Researcher: The site on bacterial arsenate reductase (glutaredoxin) poses a mixed chemical problem: its strands need backbone hydrogen bonds, its hydrophobic side chains need cover, and charged loops lie alongside. How does a 91-residue minibinder satisfy all of that?

The target sequence is: MSLLNENKIHYTVIEYLKNPLSFNDVLLLSKKLSLDPREFVRKNEKDFKENNLELMIEDKNKMAQSISKFPKIMERPILVKGDKAIIGRPPENILKLVQK

The starting binder is: SVTTYEIIVVPLPDPAPSGSATIYPNDDGSVSIERNGVIVTYTEKQLEAAIEEAKEEVAKAEAKGDDEAFTFADFLLIVLFILREVLKEAQ

Backbone model:
């Protein structure tokens, strides 16, 4: 019984279109992913194209602000475990973070 | 000890799997997920079948270009992969 509690997992769901990430949230996520913000945006998204966000790509702070302002452009899903994260596309990628 | 994840997704369709869940292995070799007082339990065979079904849903949504269905199927598959790892660790 007590040994089984050591294998418990909790997860929470963050629905980022309902509760958009702040600028600081995006920078923290960038650190956890070990990716610059431009590496986890969807450049074919309507908001990316219509707002000329390609002009922001080379400035990580401007790109992070753009993700906060236009949350639909962010890549998803993302799995976060402490100070690390991984993009779950394809879904098998998450095994790199959950496997011991 | 308890391992905690955050799963960042688009809004999920109803019934909403939003909020939090707890996943734990059972003494009989099964694995359970509890959310909002509802418990679903998978044997290893049931879990592998669910994973294969979710993979098919990912492929189907991707082929149709249905981004919302694709994202939901991805989420389900991620949760099922976590369940499988918990089950493996307990064996």
């Amino acid at each position: 019984m007590s040994l089984l509690n050591e294998n418990k997992i909790h997860y929470t769901v963050i629905e980022y279109l309902k509760n958009p990430l702040s600028f600081n949230d995006v920078l923290l996520l960038s650190k956890k992913l070990s990716l610059d913000p431009r590496e986890f945006v969807r450049k074919n998204e309507k908001d990316f194209k219509e707002n000329n966000l390609e002009l922001m790509i080379e400035d990580k702070n401007k790109m992070a602000q753009s993700i906060s302002k236009f949350p639909k452009i962010m890549e998803r899903p993302i799995l976060v475990k402490g100070d690390k994260a991984i993009i779950g596309r394809p879904p098998e990628n998450i095994l790199k973070l959950v496997q011991k | 000890s308890v391992t905690t994840y955050e799963i960042i997704v688009v809004p999920l369709p109803d019934p909403a799997p939003s909020g939090s869940a707890t996943i734990y292995p059972n003494d009989d070799g099964s694995v359970s997920i509890e959310r909002n007082g509802v418990i679903v339990t998978y044997t290893e065979k049931q879990l592998e079948a669910a994973i294969e079904e979710a993979k098919e849903e990912v492929a189907k949504a991707e082929a149709k270009g249905d981004d919302e269905a694709f994202t939901f199927a991805d989420f389900l598959l991620i949760v099922l992969f976590i369940l499988r790892e918990v089950l493996k660790e307990a064996q």

Modeller: The binder's first two strands pair with target strands, while its second helix covers hydrophobic residues. All structures and binding effects here are computed, and would need experiments to confirm them.

Researcher: The start is our running best. In its second helix, Phe70 only grazes target Arg89. Is predicted binding worse or better with phenylalanine 70 to tyrosine?

Modeller: Neither, so the start stays. Tyrosine rests more fully against target Arg89, but that contact apparently brings little net benefit.

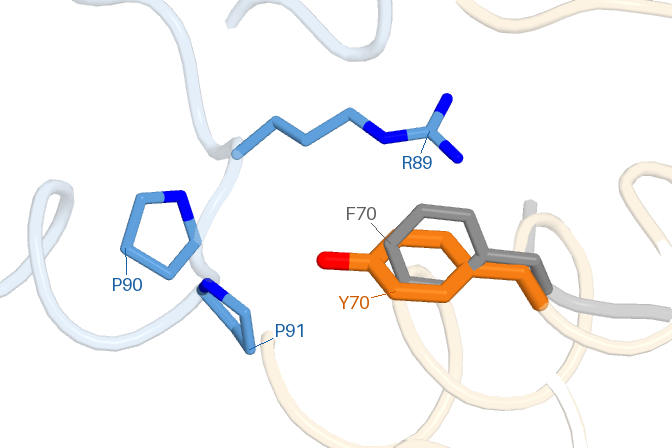
Phenylalanine 70 to tyrosine, with the old side chain gray, the new one orange, and target Arg89, Pro90 and Pro91 blue. Only one of the repeated predictions is pictured each time, with dashes for its possible hydrogen bonds; the text counts only contacts that most of the models share.

Researcher: Binder Val10, in a loop, lies against target Tyr16, Leu17 and Arg76. Would the valine 10 to glycine mutant bind better or worse than the running best?

Modeller: Better, by prediction, and it becomes the running best. Glycine only brushes target Glu15, Tyr16 and Arg76, and binder Pro11 loses contact with target Lys18. The contacts don't explain the gain; perhaps glycine's backbone freedom lets the loop settle with less strain.

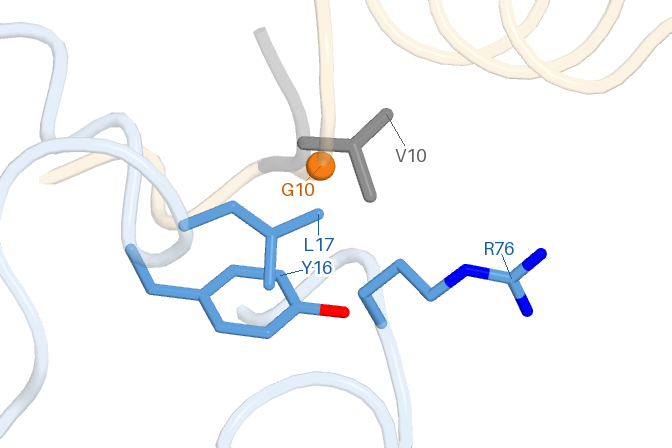
Valine 10 to glycine, beside target Tyr16, Leu17 and Arg76.

Researcher: Val86, in the binder's second helix, touches target Ile9. Is valine 86 to tryptophan deleterious to binding?

Modeller: Yes, it is predicted to be deleterious, so valine stays. Tryptophan reaches target Asn7 as well as Ile9, and binder Ile23 gains contact with that isoleucine. However, binder Ser20, Tyr24 and Pro25 lose their contacts with target Thr12, Lys8 and Asn7, respectively. The bulky ring probably disturbs the seating of the binder's second strand.

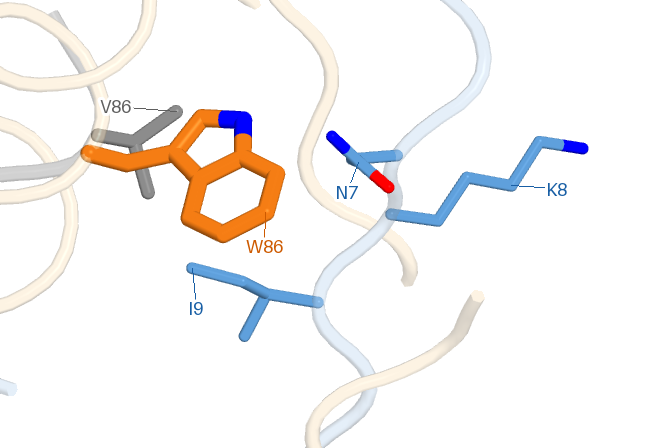
Valine 86 to tryptophan, with target Asn7, Lys8 and Ile9.

Researcher: Binder loop residue Ser18 skims target Val13 and Glu15. True or false: serine 18 to alanine makes it a weaker binder.

Modeller: False; predicted binding barely shifts, and serine stays. Alanine skims only target Val13, while binder Ser1 gains a hydrogen bond to the backbone of target Glu6. The Ser18 hydroxyl seems to contribute little here.

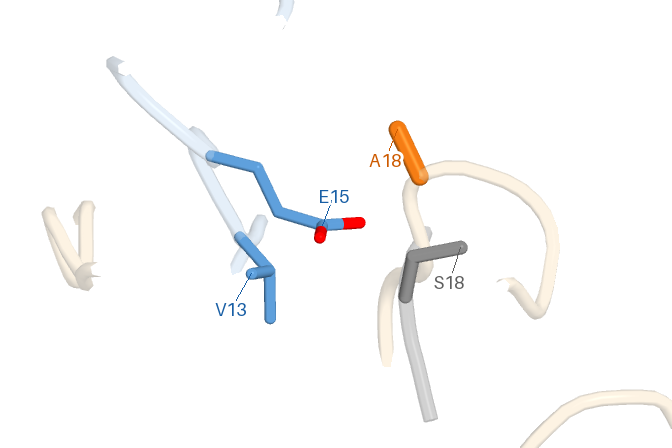
Serine 18 to alanine, near target Val13 and Glu15.

Researcher: Leu77, in the binder's second helix, rests on target Pro91. Is binding worse or better with leucine 77 to threonine?

Modeller: Neither, in the prediction, so leucine remains. Threonine still meets target Pro91, suggesting that a smaller, more polar side chain can serve this contact.

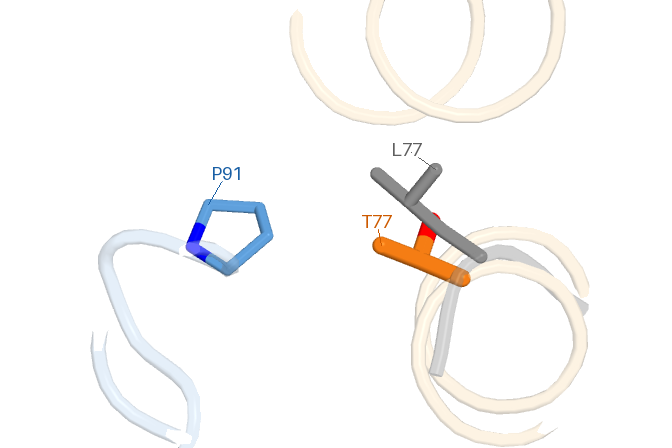
Leucine 77 to threonine, beside target Pro91.

Researcher: Along that helix, binder Ile82 contacts target Ile9. Would isoleucine 82 to leucine bind better or worse than the running best?

Modeller: It is predicted to bind better, and Leu82 joins Gly10 in the running best. Leucine keeps the contact with target Ile9, which binder Ile23 now also touches. Binder Ser1 gains a backbone hydrogen bond with target Glu6, while binder Pro25 slips off target Asn7. Since the two side chains are the same size, moving the branch point probably improves the fit, and leucine also tends to suit helices better.

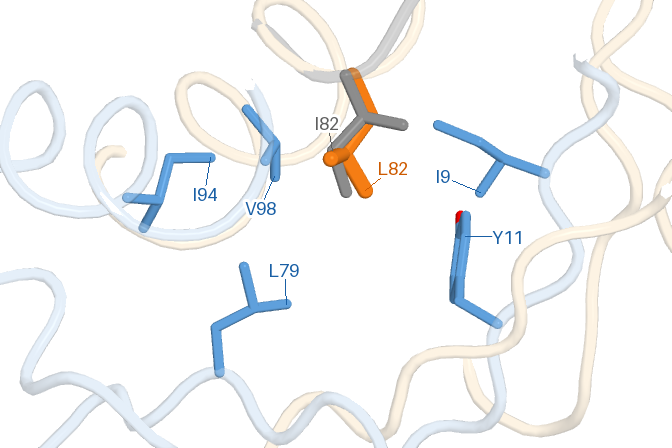
Isoleucine 82 to leucine, among target Ile9, Tyr11, Leu79, Ile94 and Val98.

Researcher: Binder Phe70 now lies against target Arg89. Is phenylalanine 70 to leucine deleterious?

Modeller: No, it is predicted to be advantageous, and it is carried forward. Leucine still touches target Arg89, which gains a salt bridge with binder Glu62. Binder Thr71 and Ser18 gain hydrogen bonds to target Arg76 and Glu15, respectively, while binder Glu85 loses its contact with target Val98 and its hydrogen bond to target Gln99. Compared with either aromatic ring, leucine may leave more room for the surrounding polar groups to pair.

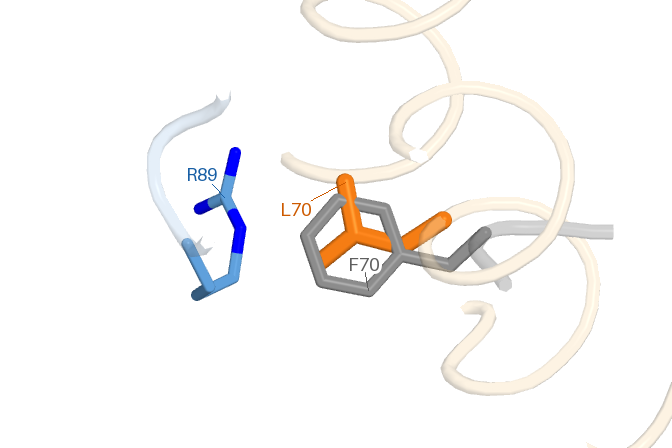
Phenylalanine 70 to leucine, beside target Arg89.

Researcher: Binder Glu6, in the first strand, touches target Val80 and pairs with its backbone. True or false: glutamate 6 to glutamine weakens binding.

Modeller: False; computed binding hardly moves, so glutamate stays. Glutamine keeps both interactions and also touches target Ile14, while binder Glu85 regains its lost contacts. Backbone pairing probably matters more here than charge.

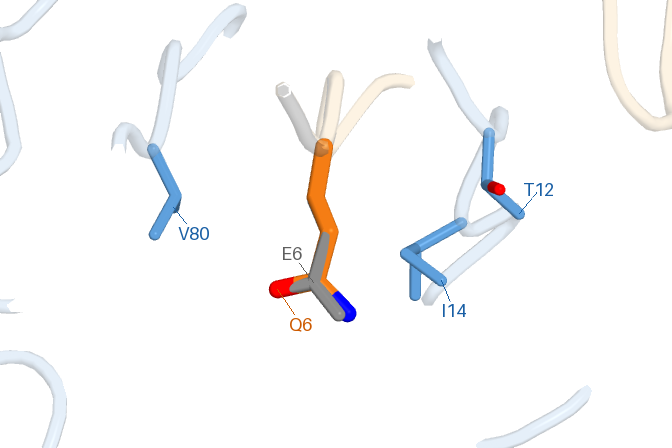
Glutamate 6 to glutamine, with target Thr12, Ile14 and Val80.

Researcher: Binder Ser1 begins that strand, pairing with the backbone of target Glu6 and Lys8 and hydrogen bonding to target Asn7. Is binding worse or better with serine 1 to lysine?

Modeller: Predicted binding is about the same, and serine is kept. Lysine retains only the pairing with target Lys8. Elsewhere, binder Leu82 and Glu85 meet target Val98, and that glutamate bonds to target Gln99, possibly offsetting the losses.

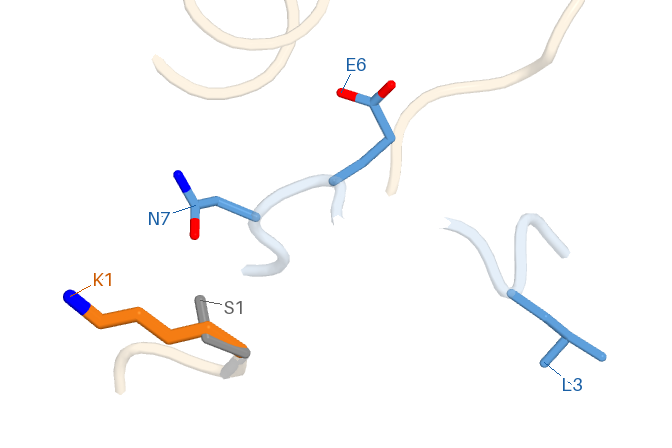
Serine 1 to lysine, near target Leu3, Glu6 and Asn7.

Researcher: In the same strand, binder Ile8 nestles among target Ile14, Tyr16, Leu29, Ile78 and Val80, pairing with the Ile78 backbone. Would the isoleucine 8 to tyrosine mutant bind better or worse?

Modeller: Neither, as modelled, so isoleucine stays. Tyrosine keeps the backbone pairing but trades packing against target Leu29 and Ile78 for Leu21. Binder Ile7 and Thr71 gain packing against target Leu79 and Arg76, respectively, while binder Glu6 loses it against target Val80. This hydrophobic patch seems to accommodate a ring without rewarding it.

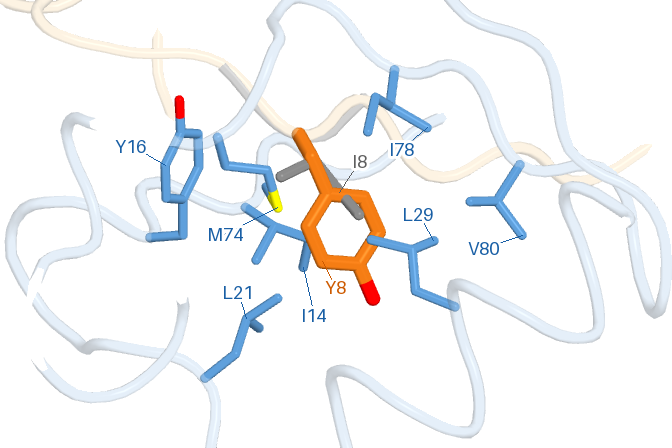
Isoleucine 8 to tyrosine, among target Ile14, Tyr16, Leu21, Leu29, Ile78 and Val80.

Researcher: Binder Val2, also in the first strand, leans on target Lys8. Is valine 2 to histidine deleterious?

Modeller: No, it is predicted to be neutral, and valine remains. Histidine leans on the same lysine, which may be all this position needs. Binder Ser1 now bonds to target Asn7 backbone to backbone, and binder Thr3 reaches target Lys81.

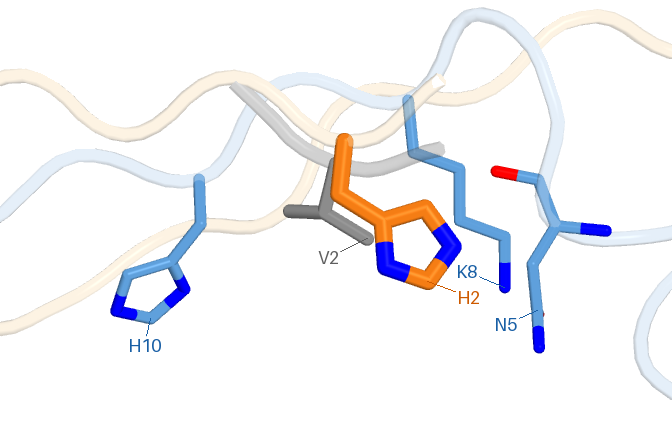
Valine 2 to histidine, near target Asn5, Lys8 and His10.

Researcher: In the second strand, binder Ala21 makes backbone hydrogen bonds with target His10 and Tyr11 and sits against that tyrosine. True or false: alanine 21 to glycine weakens binding.

Modeller: False; little change is predicted, and alanine stays. Glycine loses the packing but keeps those hydrogen bonds, so the methyl group looks dispensable. Binder Ser18 also lets go of target Glu15, and binder Ser20 loses its hydrogen bond to target Thr12.

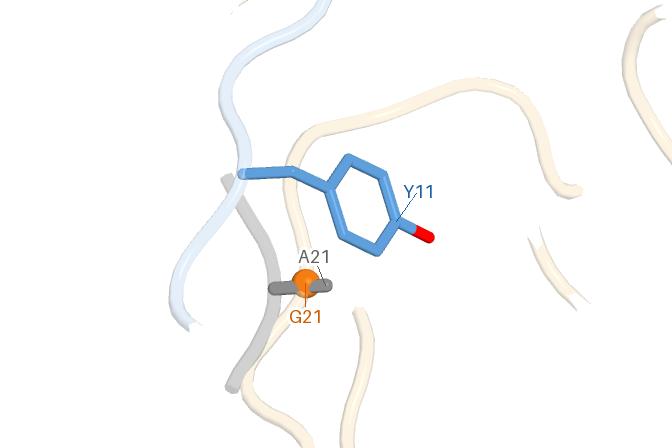
Alanine 21 to glycine, beside target Tyr11.

Researcher: Binder Ile23, in that strand, pairs with the backbone of target Ile9 and touches both it and target Tyr11. Is binding worse or better with isoleucine 23 to valine?

Modeller: Neither, by prediction, so isoleucine is retained. Valine gives up the packing, while binder Glu85 recovers its contacts with target Val98 and Gln99. The backbone pairing survives, which may be why the shorter side chain is tolerated.

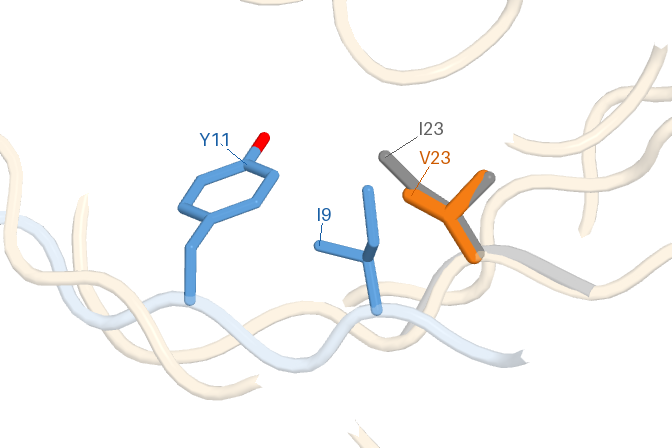
Isoleucine 23 to valine, with target Ile9 and Tyr11.

Researcher: Its neighbour, binder Thr22, hydrogen bonds to target His10. Would threonine 22 to valine bind better or worse than the running best?

Modeller: About the same in the prediction, and threonine stays. Lacking a hydroxyl, valine only brushes target Ile9 and His10, and binder Ala21 also loses its bond to that histidine. Such bonds may be worth little when water can replace them.

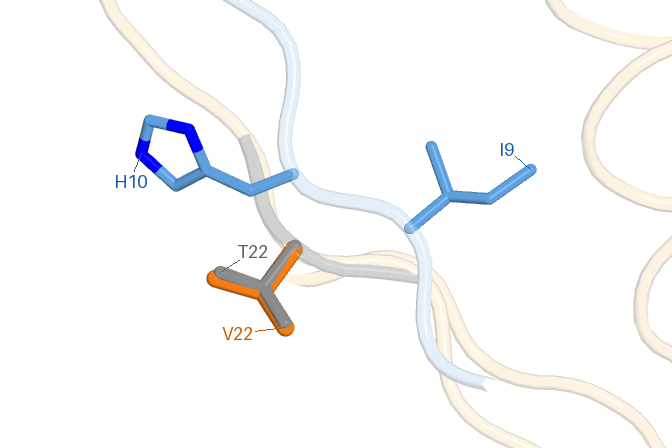
Threonine 22 to valine, beside target Ile9 and His10.

Researcher: Further along the strand, binder Pro25 makes marginal contact with target Asn7. Is proline 25 to isoleucine deleterious?

Modeller: No, the computed effect is neutral, so proline remains. Isoleucine finds no lasting partner on the target, suggesting a peripheral position. Binder Glu85 again picks up target Val98 and Gln99.

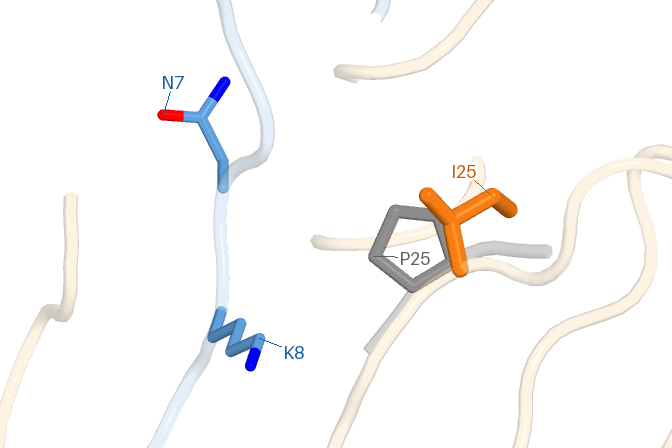
Proline 25 to isoleucine, near target Asn7 and Lys8.

Researcher: Back in the second helix, binder Val86 still touches target Ile9. True or false: valine 86 to leucine makes a weaker binder.

Modeller: False; predicted binding barely changes, and valine stays. Leucine spans target Asn7, Lys8 and Ile9, and binder Glu85 regains the same contacts. Leucine presumably fits where tryptophan is too bulky, though its extra reach earns nothing evident.

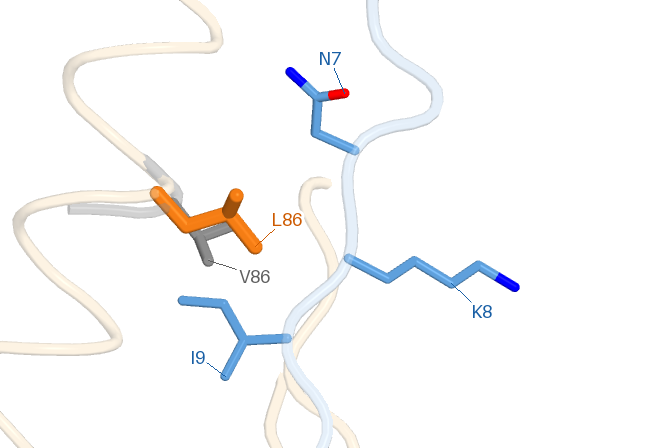
Valine 86 to leucine, with target Asn7, Lys8 and Ile9.

Researcher: In the loop, binder Ser18 now touches target Glu15 and hydrogen bonds to it. Is binding worse or better with serine 18 to tryptophan?

Modeller: Neither, as modelled, so serine is kept. Tryptophan lies against target Val13 instead, and binder Ser20 swaps its hydrogen bond to target Thr12 for packing. With alanine also neutral earlier, this position appears permissive.

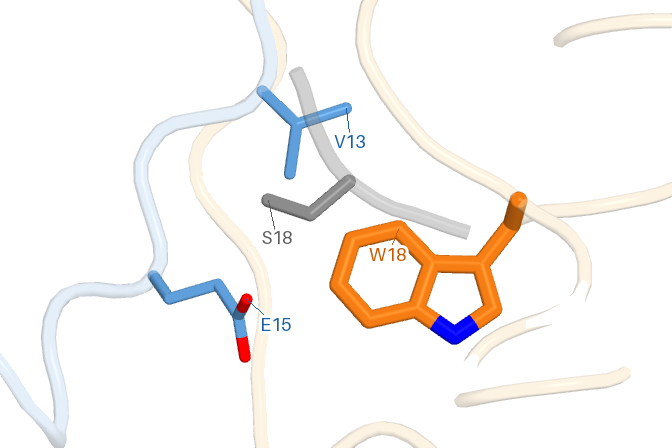
Serine 18 to tryptophan, with the old binder laid onto the new pose, near target Val13 and Glu15.

Researcher: Which design comes out best overall?

Modeller: The one combining valine 10 to glycine, isoleucine 82 to leucine and phenylalanine 70 to leucine. It is predicted to bind far better than the start, and its interface is modelled with confidence.

Its sequence is: SVTTYEIIVGPLPDPAPSGSATIYPNDDGSVSIERNGVIVTYTEKQLEAAIEEAKEEVAKAEAKGDDEALTFADFLLIVLFLLREVLKEAQ

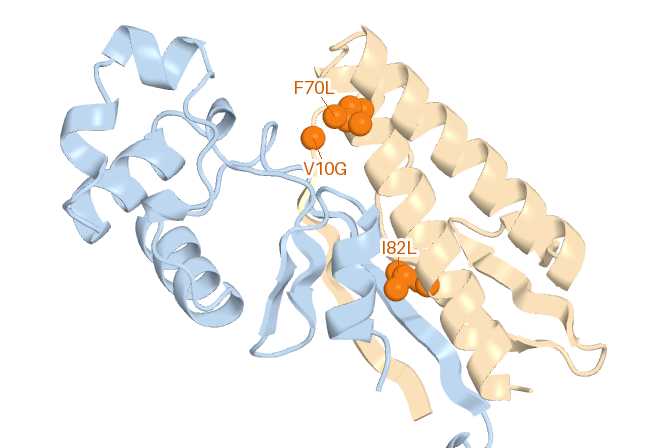
The whole final complex, with the target pale blue, the binder pale orange, and side chains that differ from the start as orange spheres.

Researcher: So what does this target want from a binder?

Modeller: The predictions favor paired strands backed by hydrophobic cover. Binder Thr3, Tyr5, Ile7, Val9, Ala21 and Ile23 pair with the target backbone between Lys8 and Ile14, while binder Glu6 and Ile8 pair with target Val80 and Ile78. Binder Tyr5, Ile8, Ile78, Phe81 and Leu82 supply aromatic and aliphatic packing, and binder Glu62, Asp67 and Asp74 offer acidic partners to target arginines. Many of these roles rest on the modelled structure alone, with no edit to test them.

Among the edited binder positions, the predictions favor glycine at 10, leucine over an aromatic ring at 70, and leucine over isoleucine at 82. At 86 they favor a modest aliphatic side chain, with tryptophan the thing to avoid. The other edits along the strands and periphery change little, so the predictions seem to favor side chains that let the whole interface settle over those that merely touch more of the target.